The target is a type II toxin-antitoxin system mRNA interferase toxin of the RelE/StbE family, from Pseudomonadota.

Target sequence: MKLIWARPSAADRRAIRDYIAQENPAAALALDELFSEKALLLTKHPGIGRPGRIVGTRELVIQRNYILIYRVIGGVVRVLGLVHAARQWPPTP

Starting nanobody, numbered sequentially along the chain: QLQLVESGGGLVQAGGSMRLSCAASRNDEPVVLGWHRQAPGKQRELVAKILLGMPDYADSVKGRFTISRDNTKNTVYLQMNSLKVEDTAVYYCAAQPQFGAPIYWGQGTQVTVSS

A model of the two together, with the target as the first chain:
């Protein structure tokens, strides 16, 4: 399968990395690498996430605190968002 | 700062059609993009939205209104068919660039449906 990071999800990654890097650059890098690694894992095992809160999506929890929101269509894993579970999820109506 | 500008409003007879446009100042590919409306003396209400590419509609407009997005422009549309007098309102475009981000609003465009 192919992996695509939608623009909002790529922006999410960058924002999380930049935020953490202000206090701990090594932790920021390690976490960003973990996000990339988990997203790549979905191309081989797209079913390891749970059915998402938004219909038609799936969610993969990463380190208890982050949710990777994705969809699988036509042999493509499309990452739609990457959110902090306590601060950003569920979305406001 | 994302800016939204609505256009296409005006006066139309009941049973008629009208298309609203919302131009965005940049291509954010927002996670939520939608239309709300506010009739005089009423609260603002959701009309239609695109959530992660999936359209959803208020019950009062299902089958009559269609939300769409131009893939080549930063523009979202609301096609309004079979218009009724009760559809008279100021229509606002709204966008949320990312989950947890503020919702950005346009200035509104007036739609008036006469009998």
């Amino acid at each position: 399968m192919k992996l695509i990071w939608a623009r909002p999800s790529a922006a999410d990654r960058r924002a999380i990395r930049d935020y953490i890097a202000q206090e701990n650059p090594a932790a920021a890098l390690a976490l960003d690498e973990l996000f990339s690694e988990k997203a790549l894992l979905l191309t081989k095992h797209p079913g390891i996430g749970r059915p998402g809160r938004i219909v038609g999506t799936r969610e993969l929890v990463i380190q208890r605190n982050y949710i990777l929101i994705y969809r699988v269509i036509g042999g493509v894993v499309r990452v739609l968002g990457l959110v902090h579970a306590a601060r950003q999820w569920p979305p406001t109506p | 700062q994302l800016q939204l500008v609505e256009s296409g409003g005006g006066l139309v007879q009941a049973g008629g059609s009208m298309r609203l446009s919302c131009a965005a100042s940049r291509n954010d590919e927002p996670v939520v993009l939608g239309w709300h409306r506010q009739a005089p003396g009423k609260q603002r209400e959701l009309v239609a939205k695109i959530l992660l590419g999936m359209p959803d509609y208020a019950d009062s407009v299902k089958g009559r209104f269609t939300i769409s997005r131009d893939n080549t422009k930063n523009t979202v549309y609301l096609q309004m068919n079979s218009l009724k007098v009760e559809d008279t309102a100021v229509y606002y475009c709204a966008a949320q660039p990312q989950f947890g981000a503020p919702i950005y609003w346009g200035q509104g465009t007036q739609v008036t449906v006469s009998s």

Every structure and every effect on binding described here comes from computation, not experiment.

What does V31L do in the nanobody's CDR1 loop? It is predicted to weaken binding. V31 rests against the target's P8, and with leucine the binder can no longer be placed reliably, so the longer side chain may not fit.

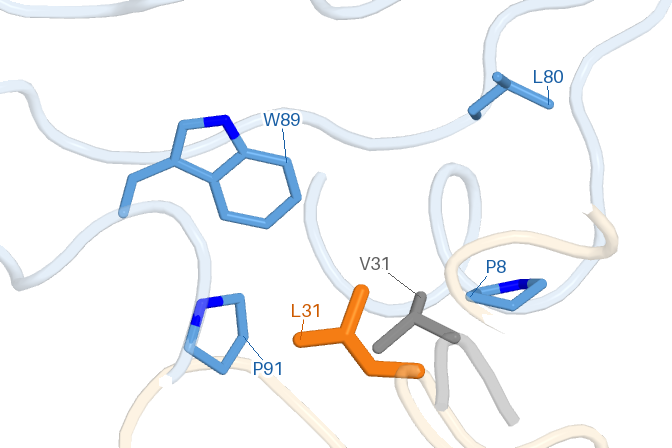
V31L beside target P8, L80, W89 and P91, with the old side chain in gray, the new one in orange and target residues in blue. Each close-up shows one of several predicted models, with close polar atoms joined by dashes; the text goes by what most predictions agree on, which may be fewer bonds.

How does F99W fare in CDR3? This mutant comes out behind in the prediction. F99 sits among target I54, I69, V83, W89 and P91, with a backbone hydrogen bond to Q88. Tryptophan gives no trustworthy pose, perhaps because its double ring crowds this hydrophobic patch.

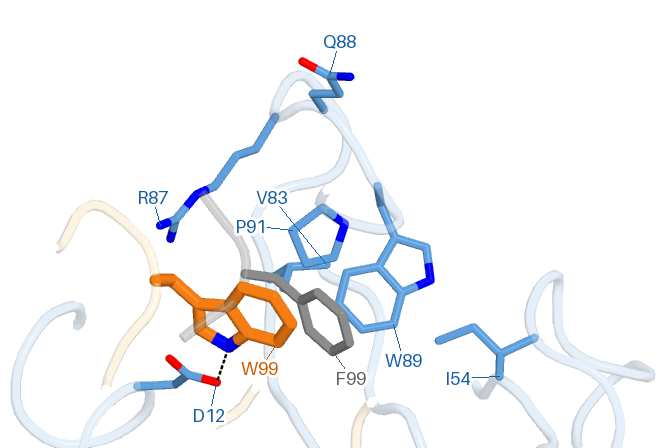
F99W with target I54, V83, W89 and P91.

What about G100F, one position along? It is predicted to strengthen binding greatly, and becomes the best design so far. Glycine only grazes target Q88, whereas phenylalanine lies against D12, A15, I16, Y19 and R87, and its backbone hydrogen-bonds to D12. The ring probably fills vacant space along the target's helix. Contacts shift elsewhere too: binder L51 reaches target P91, while binder L52 loses a backbone hydrogen bond to target R71.

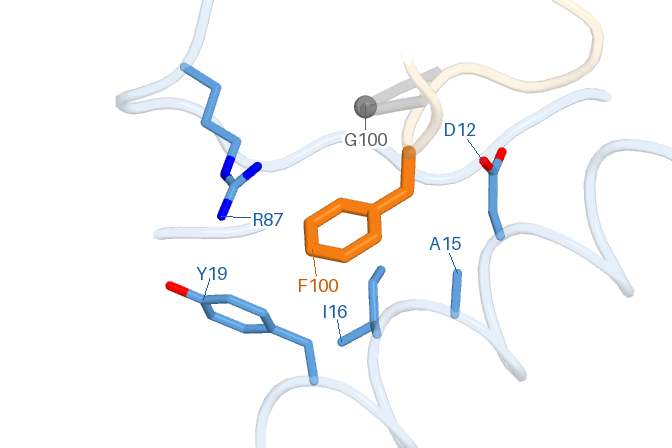
G100F with target D12, A15, I16, Y19 and R87, the old binder laid onto the new pose.

Does shortening a CDR1 acid with E29D matter? Predicted binding is about the same, so E29 stays. Either residue only brushes target P8, and the return of binder L52's hydrogen bond to target R71 brings no clear gain.

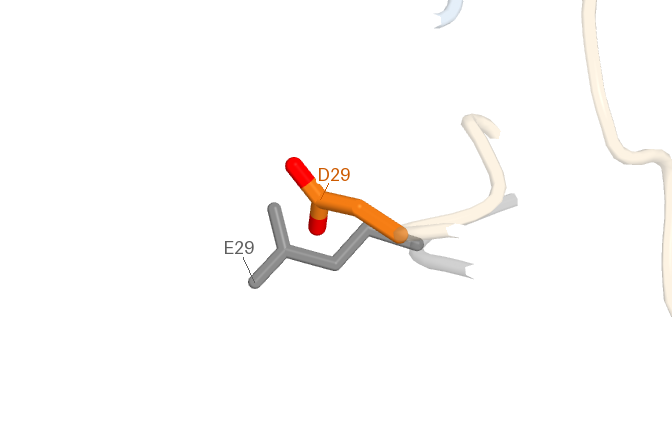
E29D, with no target residue near enough to draw.

What happens with F99T? The mutant falls far behind in the prediction. In the best design so far, F99 contacts target I69, G81, V83, W89 and P91, and its backbone bonds to D12. Small, polar threonine probably cannot cover that surface, and no dependable pose emerges.

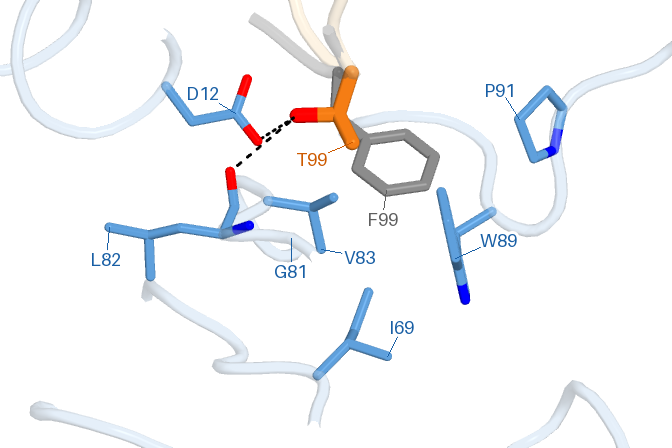
F99T with target D12, I69, V83, W89 and P91.

How does a bigger ring, F100W, compare? It is predicted to weaken binding sharply. F100 fits between the target's helix and R87, but the tryptophan mutant has no reliable placement. The space there may be too tight for it.

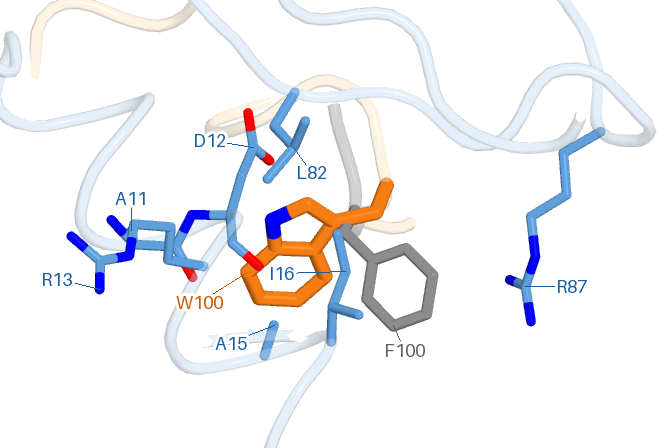
F100W, laid onto the earlier design's pose, with target D12, A15, I16 and R87.

Over in CDR2, what does L51W do? It comes out far behind in the prediction. Leucine touches target I54 and P91, while tryptophan leaves the complex uncertain, which suggests too much bulk.

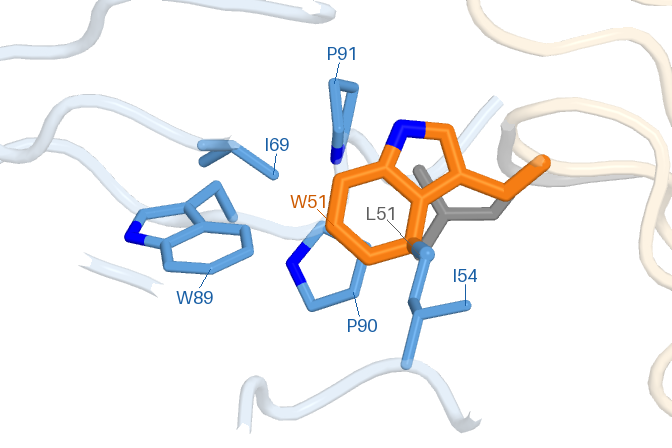
L51W with target I54, I69, W89, P90 and P91.

And L51F, at the same spot? This swap is also predicted to weaken binding greatly, with no convincing pose. Both rings are hydrophobic, so leucine's advantage beside target I54 and P91 probably lies in its size and shape.

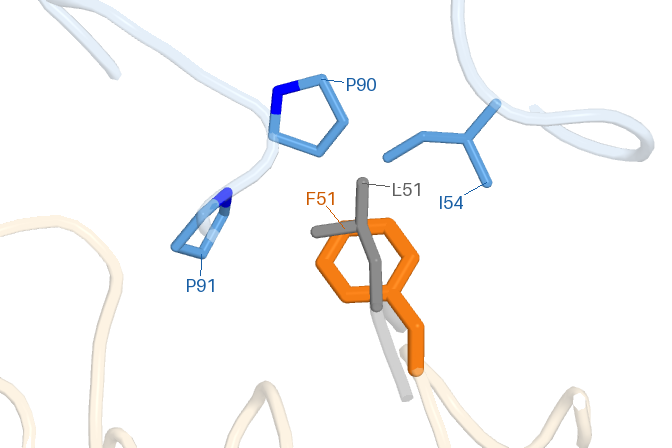
L51F with target I54, P90 and P91.

What if F100M trades the ring for a flexible chain? The prediction is roughly level, and F100 stays. Methionine keeps the backbone bond to target D12 and the contacts with D12, I16 and R87, exchanging A15 and Y19 for V83. A hydrophobic side chain of suitable size seems to matter more here than aromaticity.

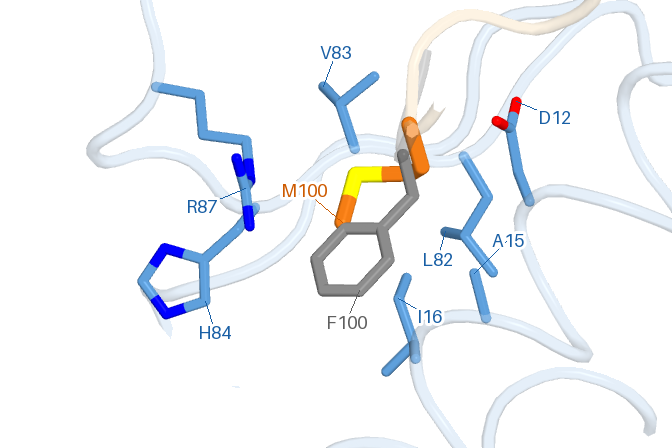
F100M with target D12, I16, V83 and R87.

Back in CDR1, how does V32Y do? It comes out ahead in the prediction and joins G100F in the best design so far. Tyrosine meets the same target residues as valine, P91 and P93, but an aromatic face may sit better against proline rings. Binder L51 also gains target P90 and binder L52 regains its bond to target R71, though binder M54 loses target I54.

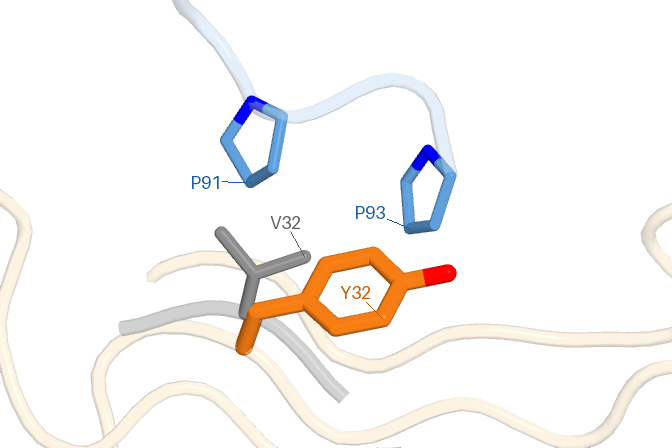
V32Y with target P91 and P93.

What does a charge in CDR2, L52D, bring? It is predicted to weaken binding by a wide margin. Leucine contacts target I54 and L80 and bonds to R71 through its backbone. Aspartate keeps L80 and forms salt bridges with target R71 and R78, but gives up I54 and the backbone bond, while binder Y32 and H36 lose target P93. The salt bridges apparently cannot repay the lost packing and the cost of stripping water from a charge.

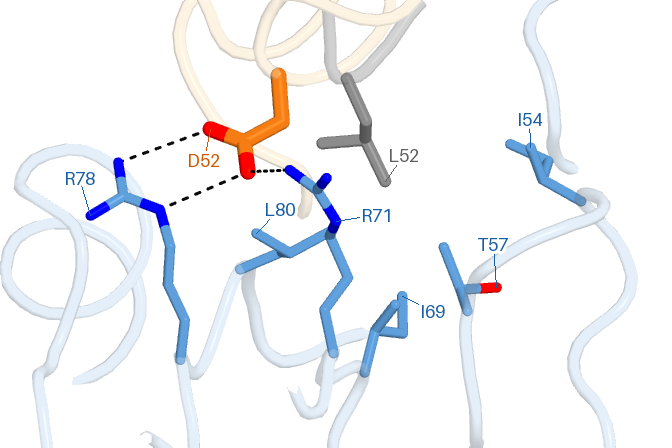
L52D with target I54, R71, R78 and L80.

Does lengthening an acid with D28E change anything? Predicted binding hardly moves, and D28 is kept. Aspartate has no steady target contact in this design, and glutamate only skims target R7.

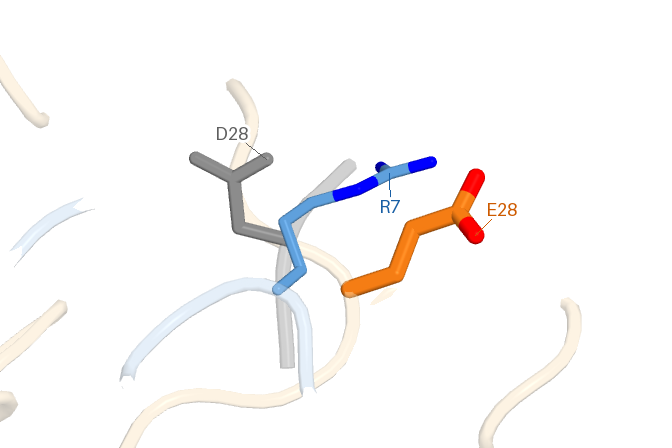
D28E with target R7.

How about isoleucine in CDR3, with F99I? This mutant lands far behind in the prediction. F99 lies against target I69, G81, V83 and P91, whereas isoleucine yields no reliable pose. Taken with tryptophan and threonine, this suggests that the site needs the size and flat shape of a phenyl ring.

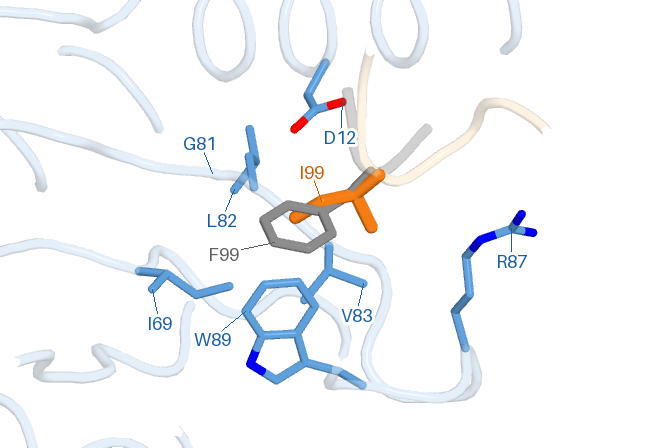
F99I with target D12, I69, G81, V83 and W89.

What comes of removing a charge with E29I? The prediction is essentially unchanged, so the swap is not kept. Isoleucine, like glutamate, makes only glancing contact with target P8. Binder Y32 and L51 lose target P91 and P90 respectively, at no evident cost.

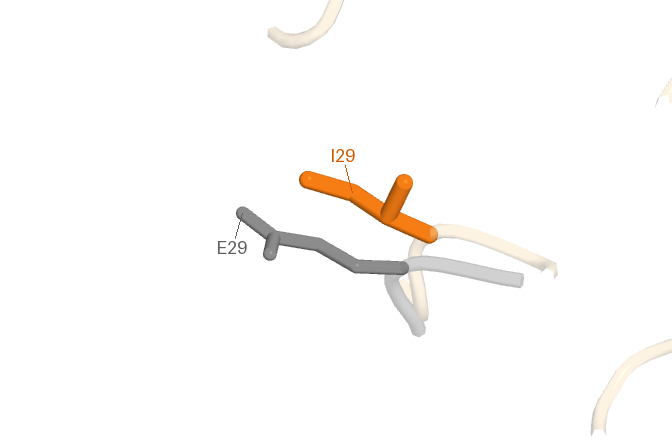
E29I, with no target residue close enough to show.

Does M54L make a difference in the binder's CDR2? It comes out about even in the prediction, and methionine stays. Both side chains rest on target V55, and the other contacts hold.

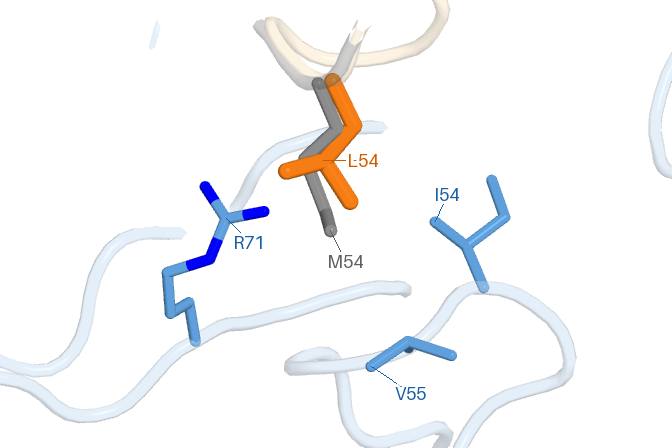
M54L with target I54, V55 and R71.

What about a shorter side chain there, with M54V? It is predicted to strengthen binding and is carried forward. Valine touches target I54 as well as V55, perhaps because branching close to the backbone suits this loop. The gain could also arise farther away, where binder F100 picks up target L82, V83 and H84 while leaving A15.

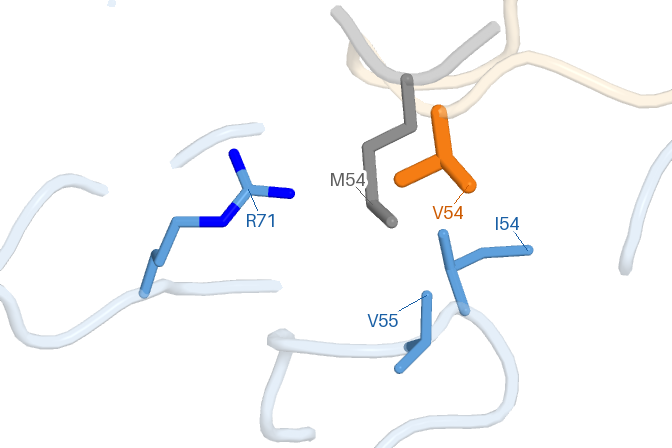
M54V with target I54, V55 and R71.

How does an acid fare in CDR3, with F100D? The mutant comes out behind in the prediction. Aspartate keeps the backbone bond to target D12, touches A15 and forms a salt bridge with R87, but loses the ring's packing against D12, I16, L82, V83 and H84. Binder V54 also parts from target I54 and V55. Hydrophobic coverage seems to be worth more here than a charge pair.

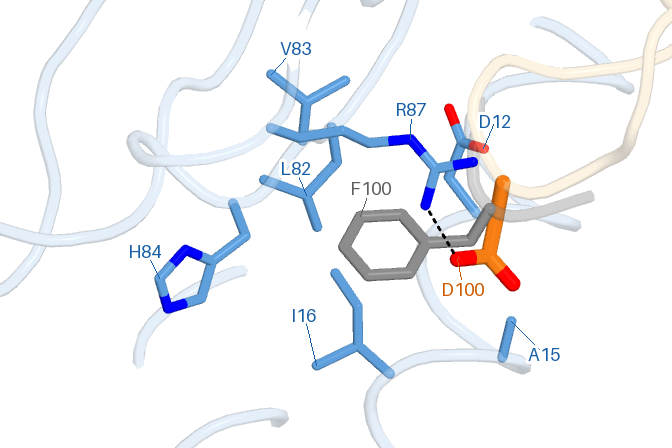
F100D with target D12, A15, I16 and R87.

What does trimming an amide side chain with Q98N do? It is predicted to strengthen binding, and the swap is kept. Glutamine lies against target P8, A11 and D12. Asparagine retains P8 and A11 and hydrogen-bonds to D12, probably because the shorter chain positions its amide better. That may outweigh the contacts that binder F99 loses with target I69, and binder F100 with target L82 and H84.

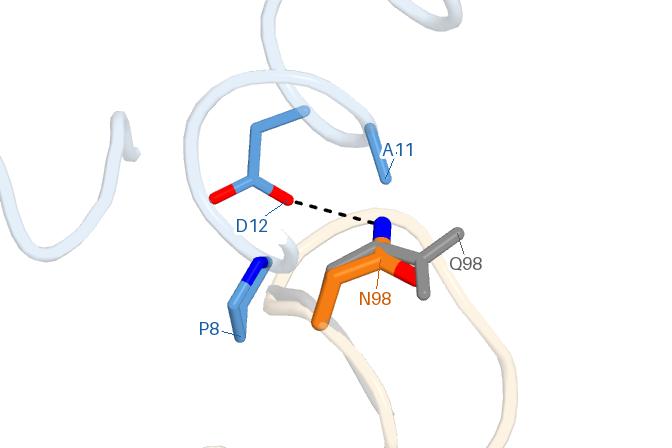
Q98N with target P8, A11 and D12.

The best design overall carries V32Y, M54V, Q98N and G100F. It comes out far ahead of the start in the prediction, with a confidently modelled interface.

Its sequence: QLQLVESGGGLVQAGGSMRLSCAASRNDEPVYLGWHRQAPGKQRELVAKILLGVPDYADSVKGRFTISRDNTKNTVYLQMNSLKVEDTAVYYCAAQPNFFAPIYWGQGTQVTVSS

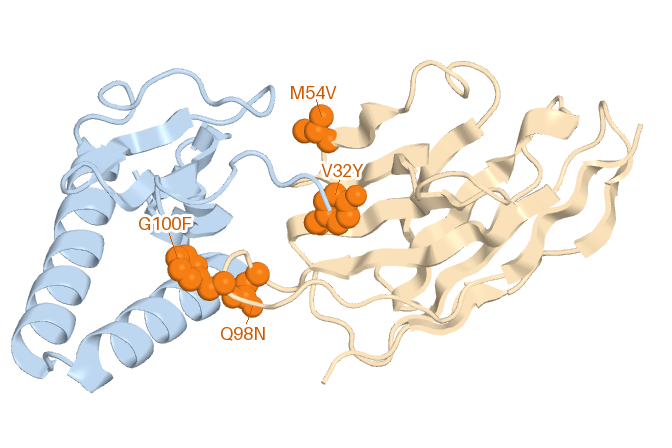
The final complex, with the target in pale blue, the binder in pale orange and the side chains that differ from the start as orange spheres.

The predictions favor a binder whose CDR3 covers the target's hydrophobic surface while hydrogen-bonding to target D12, through the side chain of N98 and the backbones of positions 99 and 100. Binder position 99 does best with phenylalanine, set against target V83, W89 and P91. Position 100 takes phenylalanine or methionine beside target I16.

Around that core, the predictions favor aliphatic residues in CDR2, with leucines at 51 and 52 and valine at 54 gathered around target I54. In CDR1 they prefer valine at 31 against target P8 and tyrosine at 32 against target P93. Binder positions 28 and 29 are indifferent to the swaps tried, although D28 forms a salt bridge with target R7 in the final model.

The changes to avoid, on these predictions, are extra bulk at 31 or 51, tryptophan at 99 or 100, and isoleucine or threonine at 99. The same goes for aspartate at 52 or 100, even with a target arginine there to pair with it.